The target was a DUF6894 domain-containing protein from Bradyrhizobium, possibly a single domain of it. Its site combined hydrophobic strand residues with neighboring loops and several charged side chains.

Target sequence: MQRYYFPMIHNGRLQPDGEGEMFGSADLASQYGASVARDIGGDPDYDRVSETVVLVFDGEGAEIARHVVQGD

Starting antibody Fv: VH: EVQLLESGGGLVQPGGSLRLSCAASGIDLDDNLSMYWVRQAPGKGLEWIGSIINIPGLQTYYADSAKGRFTISRDNSKNTLYLQMNSLRAEDTAVYYCARSPSEYITEFDLWGQGTLVTVSS VL: DIQMTQSPSSLSASVGDRVTITCQASESVGSYSLAWYQQKPGKAPKLLIYRADNLESGVPSRFSGSGSGTDFTLTISSLQPEDFATYYCQQFSLSSGIIWTFGGGTKVEIK

Computed backbone of the complex, before any changes:
């Protein structure tokens, strides 16, 4: 179990993740990050011209995944 | 009065190394600030070189022209941003500016230093 | 990578003229990412317009920005002597990674 962080960049604005979430592996954390990106893109209120990326970092600051949000 | 001041430019031979500094005053570099290096060759336009972004671990990003040769770092105790340049080439001759973006944003550069000239020549 | 093409590369104009400078992206970019800078010889660039159409504090109201998608415009409604400079557009892109790109610049000269 390690702590992973899921900051976002939304239309050039940083949205940090100071708390993070616990996962048993990097692969599970990346799958969670991917699901967050899918949920954002699937929200009917999401502006389709927006650019958003969900980043995944481990507890040592290494980027392990990057998920671009796809709108409908 | 917030200011950025570059230093460390000068004449260097091809293949050499140089470290540029960007000293900040009136701001604290560890307060959600993202910073940037931009260069301008004589008579040419602006070229983004790299960024240091205030997300976990202070993530750095580089233009293709700089990848593998240049490294951005920050020393919070000295309130200073650095650009380490290795394997310098003649085409790296330029004025090097540091810049910052407004808090939380990584889009526009609202404050620039005055630049420091790097000349790469035999 | 996204290419930013500025037009014209240079122009000559008289004080009082309306000046229009364009910036075209090779693919659609978010308006949030588009900025305009002014640079005078021997000086650092100065931010004029951010997020396509917002005037930076202290910038005269004769400057304005507009556009979306691939086409963006900087307009100077009545050119003043202090406006003779080179102007650059800039964008930030997530689609090609996390990168910033400047246009090639437009030099505005006195006629």
């Amino acid at each position: 179990m390690q702590r992973y962080y899921f900051p976002m960049i939304h239309n050039g604005r940083l949205q940090p993740d100071g708390e993070g979430e616990m996962f048993g592996s990097a692969d599970l954390a990346s799958q969670y990050g991917a699901s967050v990106a899918r949920d954002i893109g699937g929200d009917p209120d999401y502006d389709r011209v927006s650019e958003t990326v969900v980043l995944v970092f481990d507890g040592e600051g290494a980027e392990i995944a990057r998920h671009v949000v796809q709108g409908d | 009065e917030v200011q950025l001041l570059e230093s460390g430019g000068g004449l260097v031979q091809p293949g050499g190394s140089l470290r540029l500094s960007c000293a900040a005053s009136g701001i604290d570099l560890d307060d959600n600030l993202s910073m940037y290096w931009v260069r301008q060759a004589p008579g040419k336009g602006l070229e983004w070189i790299g960024s240091i972004i205030n997300i976990p671990g202070l993530q750095t990003y580089y233009a293709d022209s700089a990848k593998g040769r240049f490294t951005i770092s920050r020393d919070n105790s000295k309130n200073t941003l650095y650009l380490q340049m290795n394997s310098l080439r003649a085409e790296d001759t330029a004025v090097y500016y540091c810049a910052r973006s407004p808090s939380e944003y990584i889009t526009e550069f609202d404050l620039w230093g005055q630049g420091t000239l790097v000349t790469v020549s035999s | 990578d996204i290419q930013m093409t500025q037009s014209p590369s240079s122009l000559s104009a008289s004080v009082g003229d309306r000046v229009t400078i364009t910036c075209q992206a090779s693919e659609s970019v978010g308006s949030y990412s588009l900025a305009w800078y002014q640079q005078k010889p021997g000086k650092a660039p100065k931010l004029l317009i951010y997020r396509a159409d917002n005037l930076e504090s202290g910038v005269p109201s004769r400057f304005s920005g507009s556009g979306s998608g691939t086409d963006f415009t900087l307009t100077i409604s009545s050119l003043q002597p202090e406006d003779f400079a080179t102007y650059y557009c800039q964008q930030f892109s997530l689609s090609s990674g996390i990168i910033w790109t400047f246009g090639g610049g437009t030099k505005v000269e006195i006629k």

All structures and binding outcomes described here were computed predictions, not experimental measurements. Numbering is sequential along each chain; H: and L: mark the antibody's heavy and light chains, and target residues have no prefix. Initially, CDR-H2 covered Y5, P7, L14 and F57, CDR-H3 paired with the backbone of G12 and L14, and the light chain reached residues including I9, N11 and E51.

## Trial 1

H:N54M + H:I55F + H:I106P + L:Y32F made the modelled interaction much weaker. Proline lacks an amide hydrogen, and H:P106 lost the backbone hydrogen bond to G12; L:F32, without a hydroxyl, lost the bond to E51. The H:E104 salt bridge to R13 also disappeared. No single edit could be blamed, and the start remained the working design.

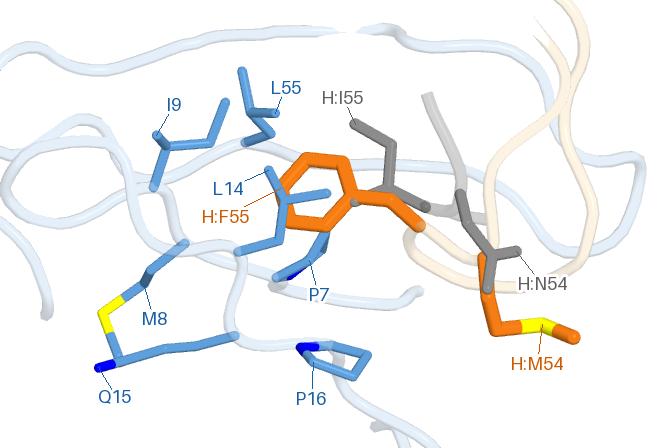
H:I55F and H:N54M near P7, I9, L14 and P16, with old side chains gray, new ones orange and target residues blue. In every panel, a dashed line is a polar contact in that particular model; some don't hold up in repeat predictions, and the text doesn't count them.

## Trial 2

H:P56V + H:Y105E was predicted to be beneficial and became the working design. H:V56 added F57 to its contacts with Y5 and P7, while H:E105 stayed against R13 and formed a salt bridge with it. Hydrophobic packing and charge pairing may both have contributed.

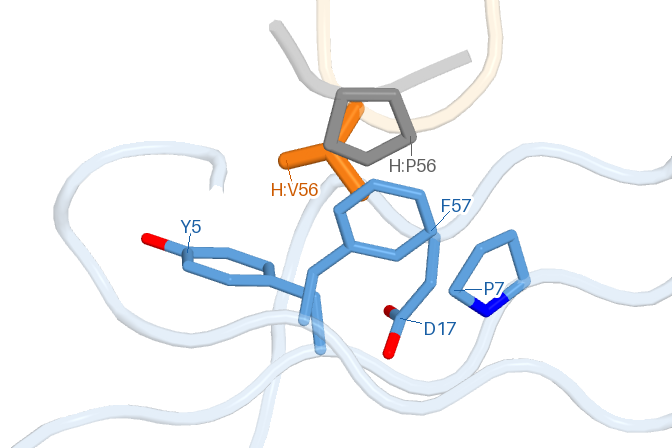
H:P56V beside Y5, P7, D17 and F57.

## Trial 3

H:I53M + L:Y32K + L:G97P + L:I98F was predicted to be neutral and was not retained. L:F98 gained packing against I9 and target L55, but L:P97 lost the backbone hydrogen bond to R66 and L:K32 lost contact with G12. Gains and losses may have cancelled.

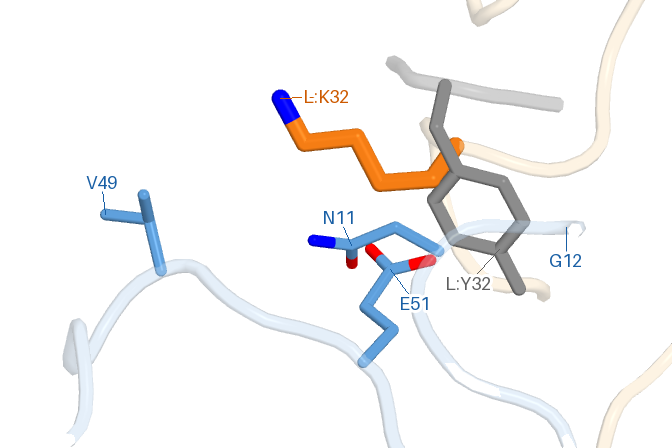
L:Y32K with N11, G12, V49 and E51.

## Trial 4

H:N54K + L:G97E left predicted binding about the same, and the working design stood. H:K54 no longer rested on P16, and L:E97 lost the backbone bond to R66, suggesting that neither contact was essential.

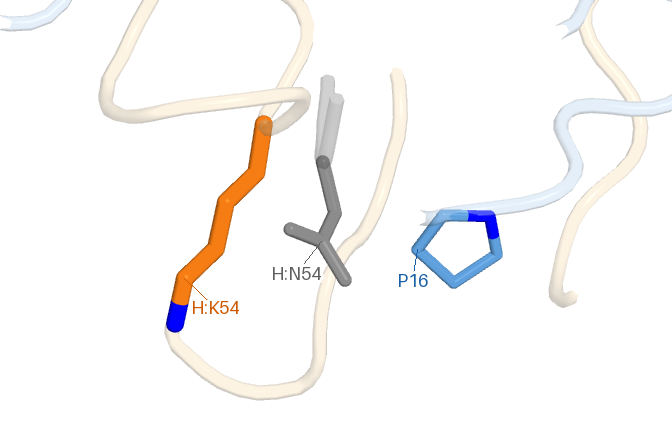
H:N54K near P16.

## Trial 5

H:I55D was disfavored by the calculation and discarded. Isoleucine had lain against P7, L14 and F57, whereas aspartate made no stable contact, and neighboring H:V56 lost P7 and F57. A carboxylate was probably ill suited to this nonpolar patch.

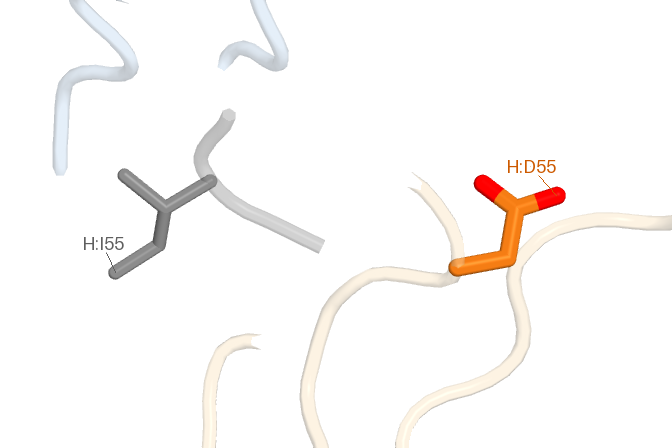
H:I55D, with the old binder superimposed on the new pose.

## Trial 6

With H:I55L, the modelled interaction got stronger, and the edit entered the working design. Leucine kept P7 and F57, exchanged L14 for I9 and target L55, and formed a backbone hydrogen bond with D17; H:I53 regained L14. Because the two side chains are isomers, shape probably mattered more than size.

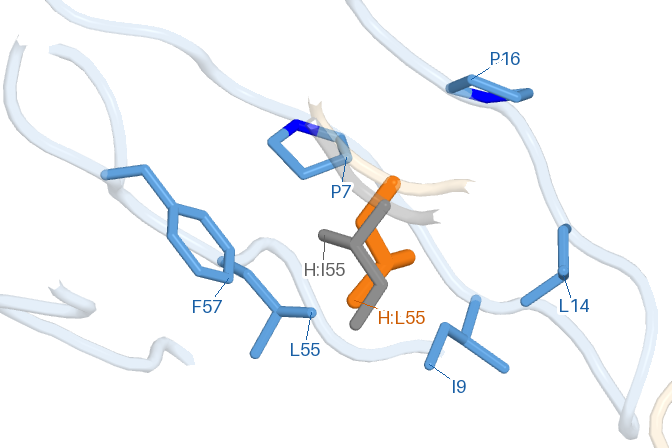
H:I55L among target P7, I9, L14, L55 and F57.

## Trial 7

H:E104R was expected to hurt and was dropped. This CDR-H3 position kept its backbone bond to L14 and gained contact with P16, but lost the salt bridge to R13. Replacing an acid with a base beside that arginine was the likely cost.

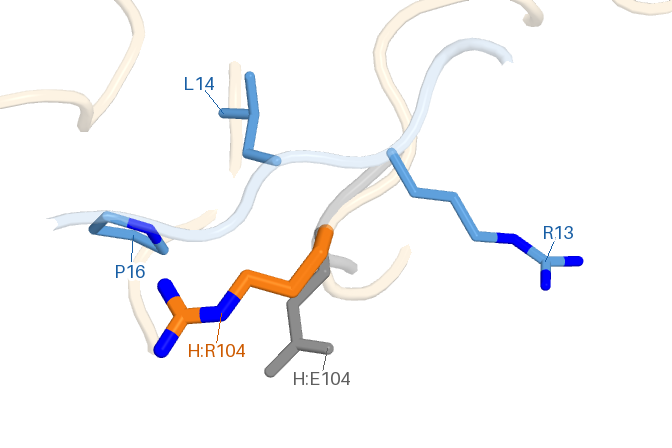
H:E104R beside R13, L14 and P16.

## Trial 8

H:L55F weakened predicted binding, so leucine stayed. Phenylalanine preserved the leucine contacts and added L14, so its own contacts did not explain the result. H:I53 and H:N54 ceded L14 and P16 to H:L33, hinting that the larger ring disturbed the loop.

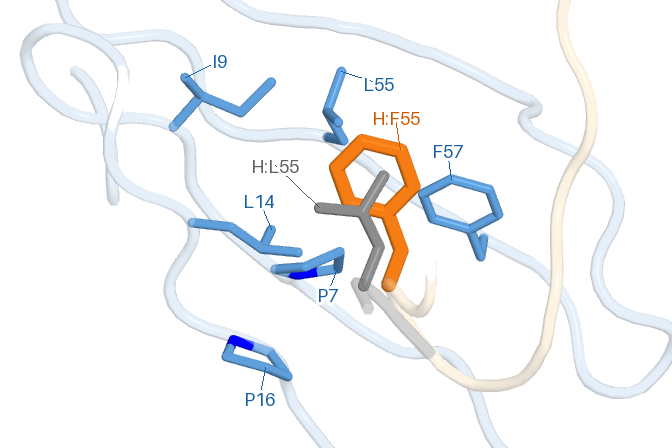
H:L55F among target P7, I9, L14, L55 and F57.

## Trial 9

H:L55G + H:E104N was predicted to be strongly deleterious and was rejected. Glycine gave up the hydrophobic packing and the D17 bond, while asparagine kept the L14 backbone bond but could not form a salt bridge with R13. Both losses plausibly contributed.

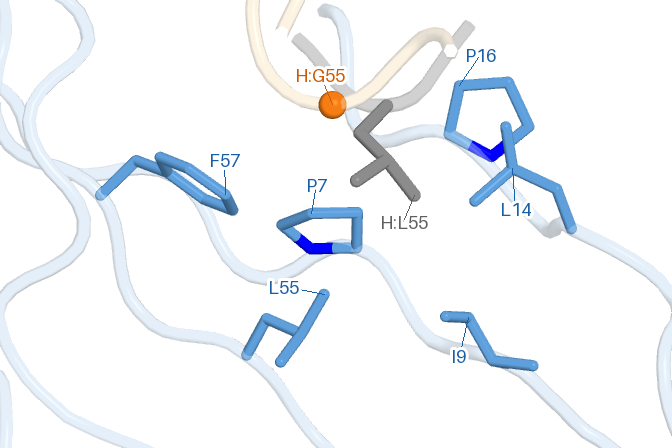
H:L55G with target P7, I9, L55 and F57.

## Trial 10

L:S96Y + L:G97S left the modelled interaction essentially unchanged and was not carried forward. In CDR-L3, the tyrosine only grazed R66, as serine had. L:S97 retained the hydrogen bond to R66, which used its backbone rather than its side chain.

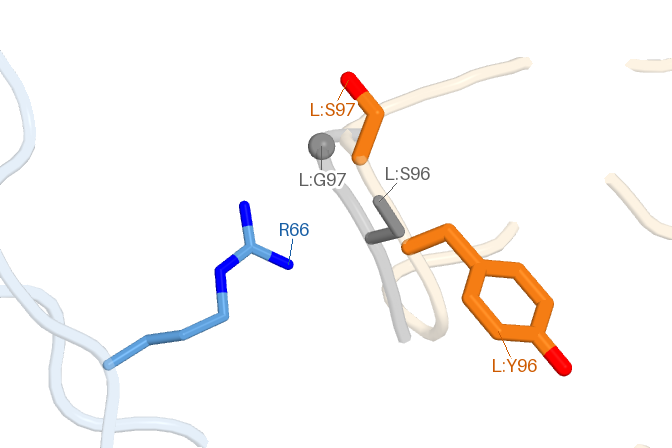
L:G97S and L:S96Y near R66.

## Trial 11

H:V56P, a return to the starting residue, was disfavored by the calculation, and valine was kept. Proline still touched Y5, P7 and F57, but adjacent H:L55 exchanged I9 for L14 and lost its D17 bond. The ring may have constrained the loop unfavorably.

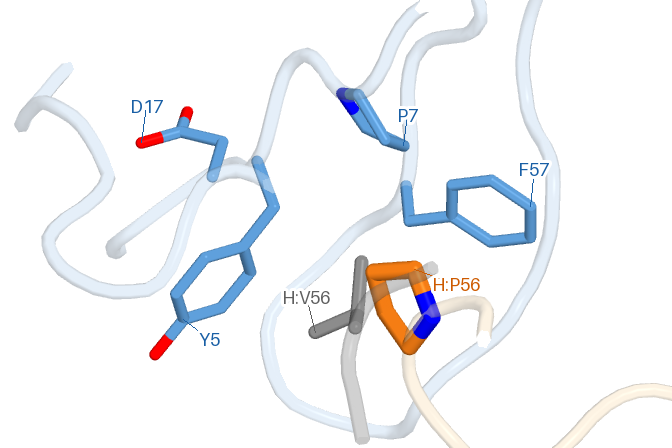
H:V56P beside Y5, P7, D17 and F57.

## Trial 12

H:Q59M + H:S103E + L:G30R + L:F92L was favored by the calculation and became the working design. In CDR-L1, where glycine had made no stable contact, L:R30 hydrogen-bonded to the backbone of V49 and S50 and lay against E51. Arginine's length and hydrogen-bond donors suit exposed loop carbonyls. H:M59 settled onto F57, which glutamine had only brushed. H:E103 remained marginal to R13, and L:L92 lost the G12 contact. The new contacts offered a plausible explanation, but no edit was tested alone.

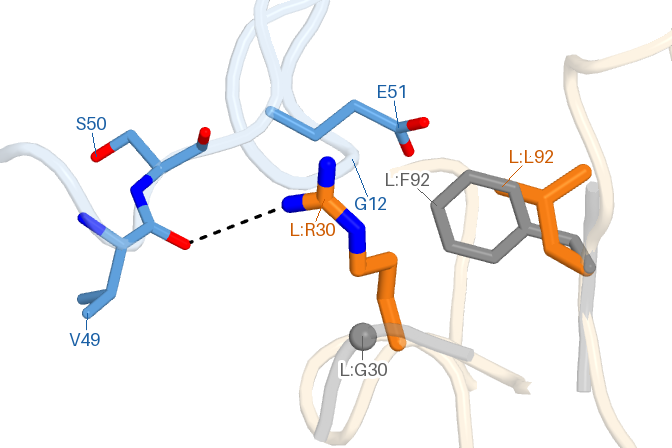
L:G30R and L:F92L with G12, V49, S50 and E51.

## Trial 13

After H:L55V, predicted binding was weaker, and the edit was discarded. Valine held P7, F57 and the D17 bond but lost I9 and target L55, probably because it was too short. H:M59 also left F57.

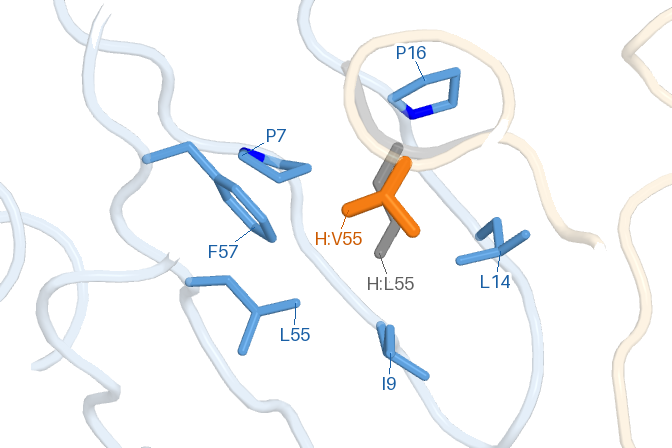
H:L55V among target P7, I9, L55 and F57.

## Trial 14

H:S34W + H:I106D was strongly disfavored by the calculation and was not retained. No reliable pose emerged, so the new contacts were unknown. H:I106 had packed against I9, G12 and L14, and H:S34 in CDR-H1 had skimmed L14. A charge on that nonpolar surface, crowding by tryptophan, or both could have been responsible.

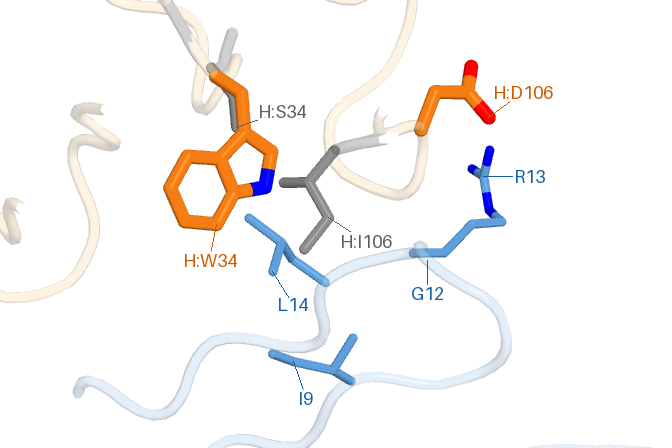
H:I106D and H:S34W, superimposed on the earlier design's pose, with I9, G12, R13 and L14.

## Trial 15

H:L55G + H:V56A + H:E103D + H:E104G was predicted to be deleterious, leaving the working design unchanged. The glycines kept the backbone bonds to D17 and L14, but the leucine packing and the H:E104 salt bridge vanished. These were the likelier causes, since H:A56 retained its contacts and H:D103 stayed peripheral.

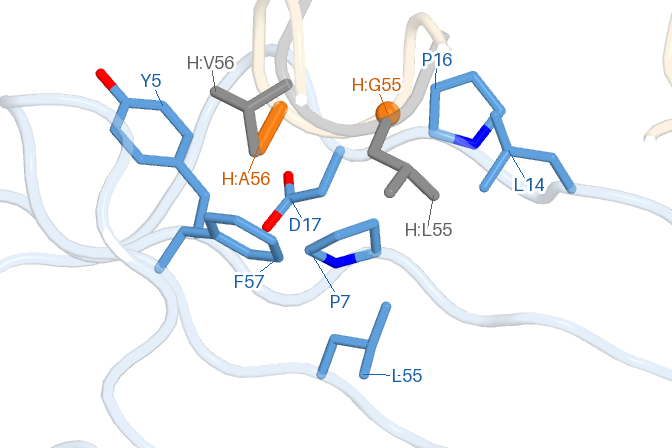
H:L55G and H:V56A near Y5, P7, D17 and F57.

## Trial 16

H:S34G + H:N54Y + H:L55M + L:G97F was expected to hurt and was set aside. H:M55 exchanged I9 for L14, L:F97 lost the R66 bond, and H:G34 made no stable contact, while H:Y54 stayed on P16. Losing I9 may have mattered, although the effects could not be separated.

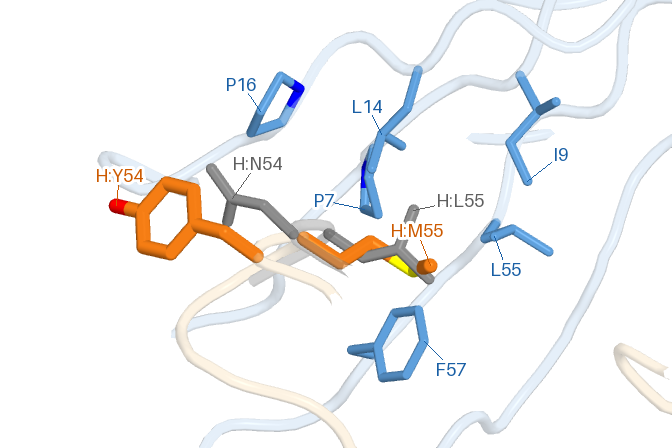
H:L55M and H:N54Y with P7, I9, L14 and P16.

## Trial 17

H:V56P, now tested on the updated working design, again made the modelled interaction weaker and was dropped. Proline kept Y5 and F57 but lost P7. The contact changes differed from those in trial 11, so the predicted preference for valine was clearer than its mechanism.

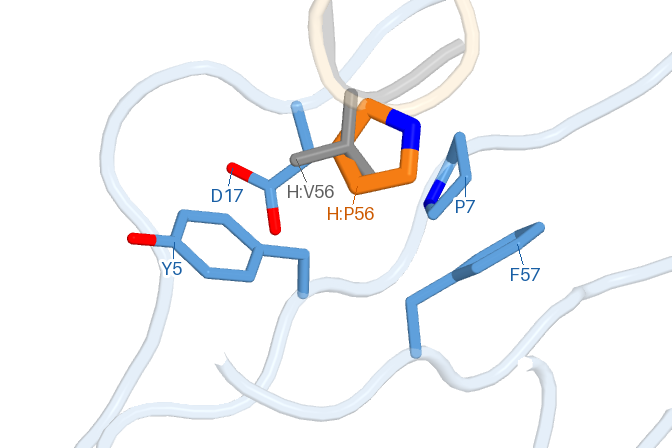
H:V56P with Y5, P7, D17 and F57.

## Final design

The best design came from trial 12 and carried H:I55L + H:P56V + H:Q59M + H:S103E + H:Y105E + L:G30R + L:F92L. Its predicted binding was much stronger than that of the start, and its interface was modelled with confidence.

Final sequence: VH: EVQLLESGGGLVQPGGSLRLSCAASGIDLDDNLSMYWVRQAPGKGLEWIGSIINLVGLMTYYADSAKGRFTISRDNSKNTLYLQMNSLRAEDTAVYYCARSPEEEITEFDLWGQGTLVTVSS VL: DIQMTQSPSSLSASVGDRVTITCQASESVRSYSLAWYQQKPGKAPKLLIYRADNLESGVPSRFSGSGSGTDFTLTISSLQPEDFATYYCQQLSLSSGIIWTFGGGTKVEIK

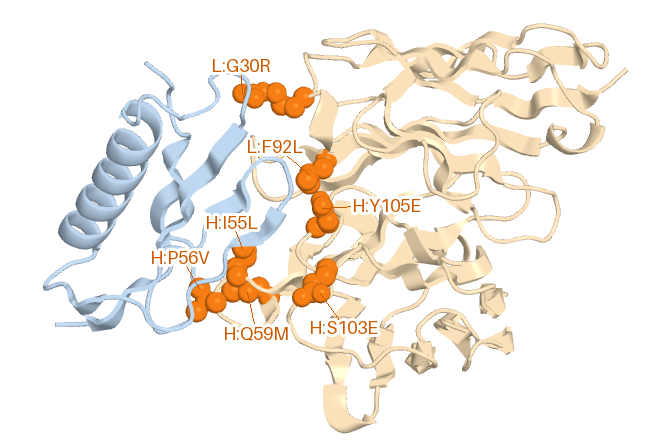
The final complex, with the target pale blue, the binder pale orange and side chains that differ from the start as orange spheres.

The predictions favored well-fitted aliphatic side chains in CDR-H2. Leucine at H:55, covering target P7, I9, L55 and F57, was preferred to isoleucine, valine and phenylalanine in single edits, and valine was preferred to proline at H:56. In CDR-H3, they favored glutamate at H:104 opposite R13, alongside backbone pairing with G12 and L14. Support for a second glutamate at H:105, isoleucine at H:106, methionine at H:59, and hydrogen-bonding arginine and tyrosine at L:30 and L:32 came only from contacts and combined edits. The R66 contact at L:97 appeared dispensable.

The calculations argued against an acidic, shortened or aromatic side chain at H:55, proline at H:56, and a positive charge at H:104. Proline and aspartate at H:106 each occurred in a strongly disfavored combination and also appeared best avoided.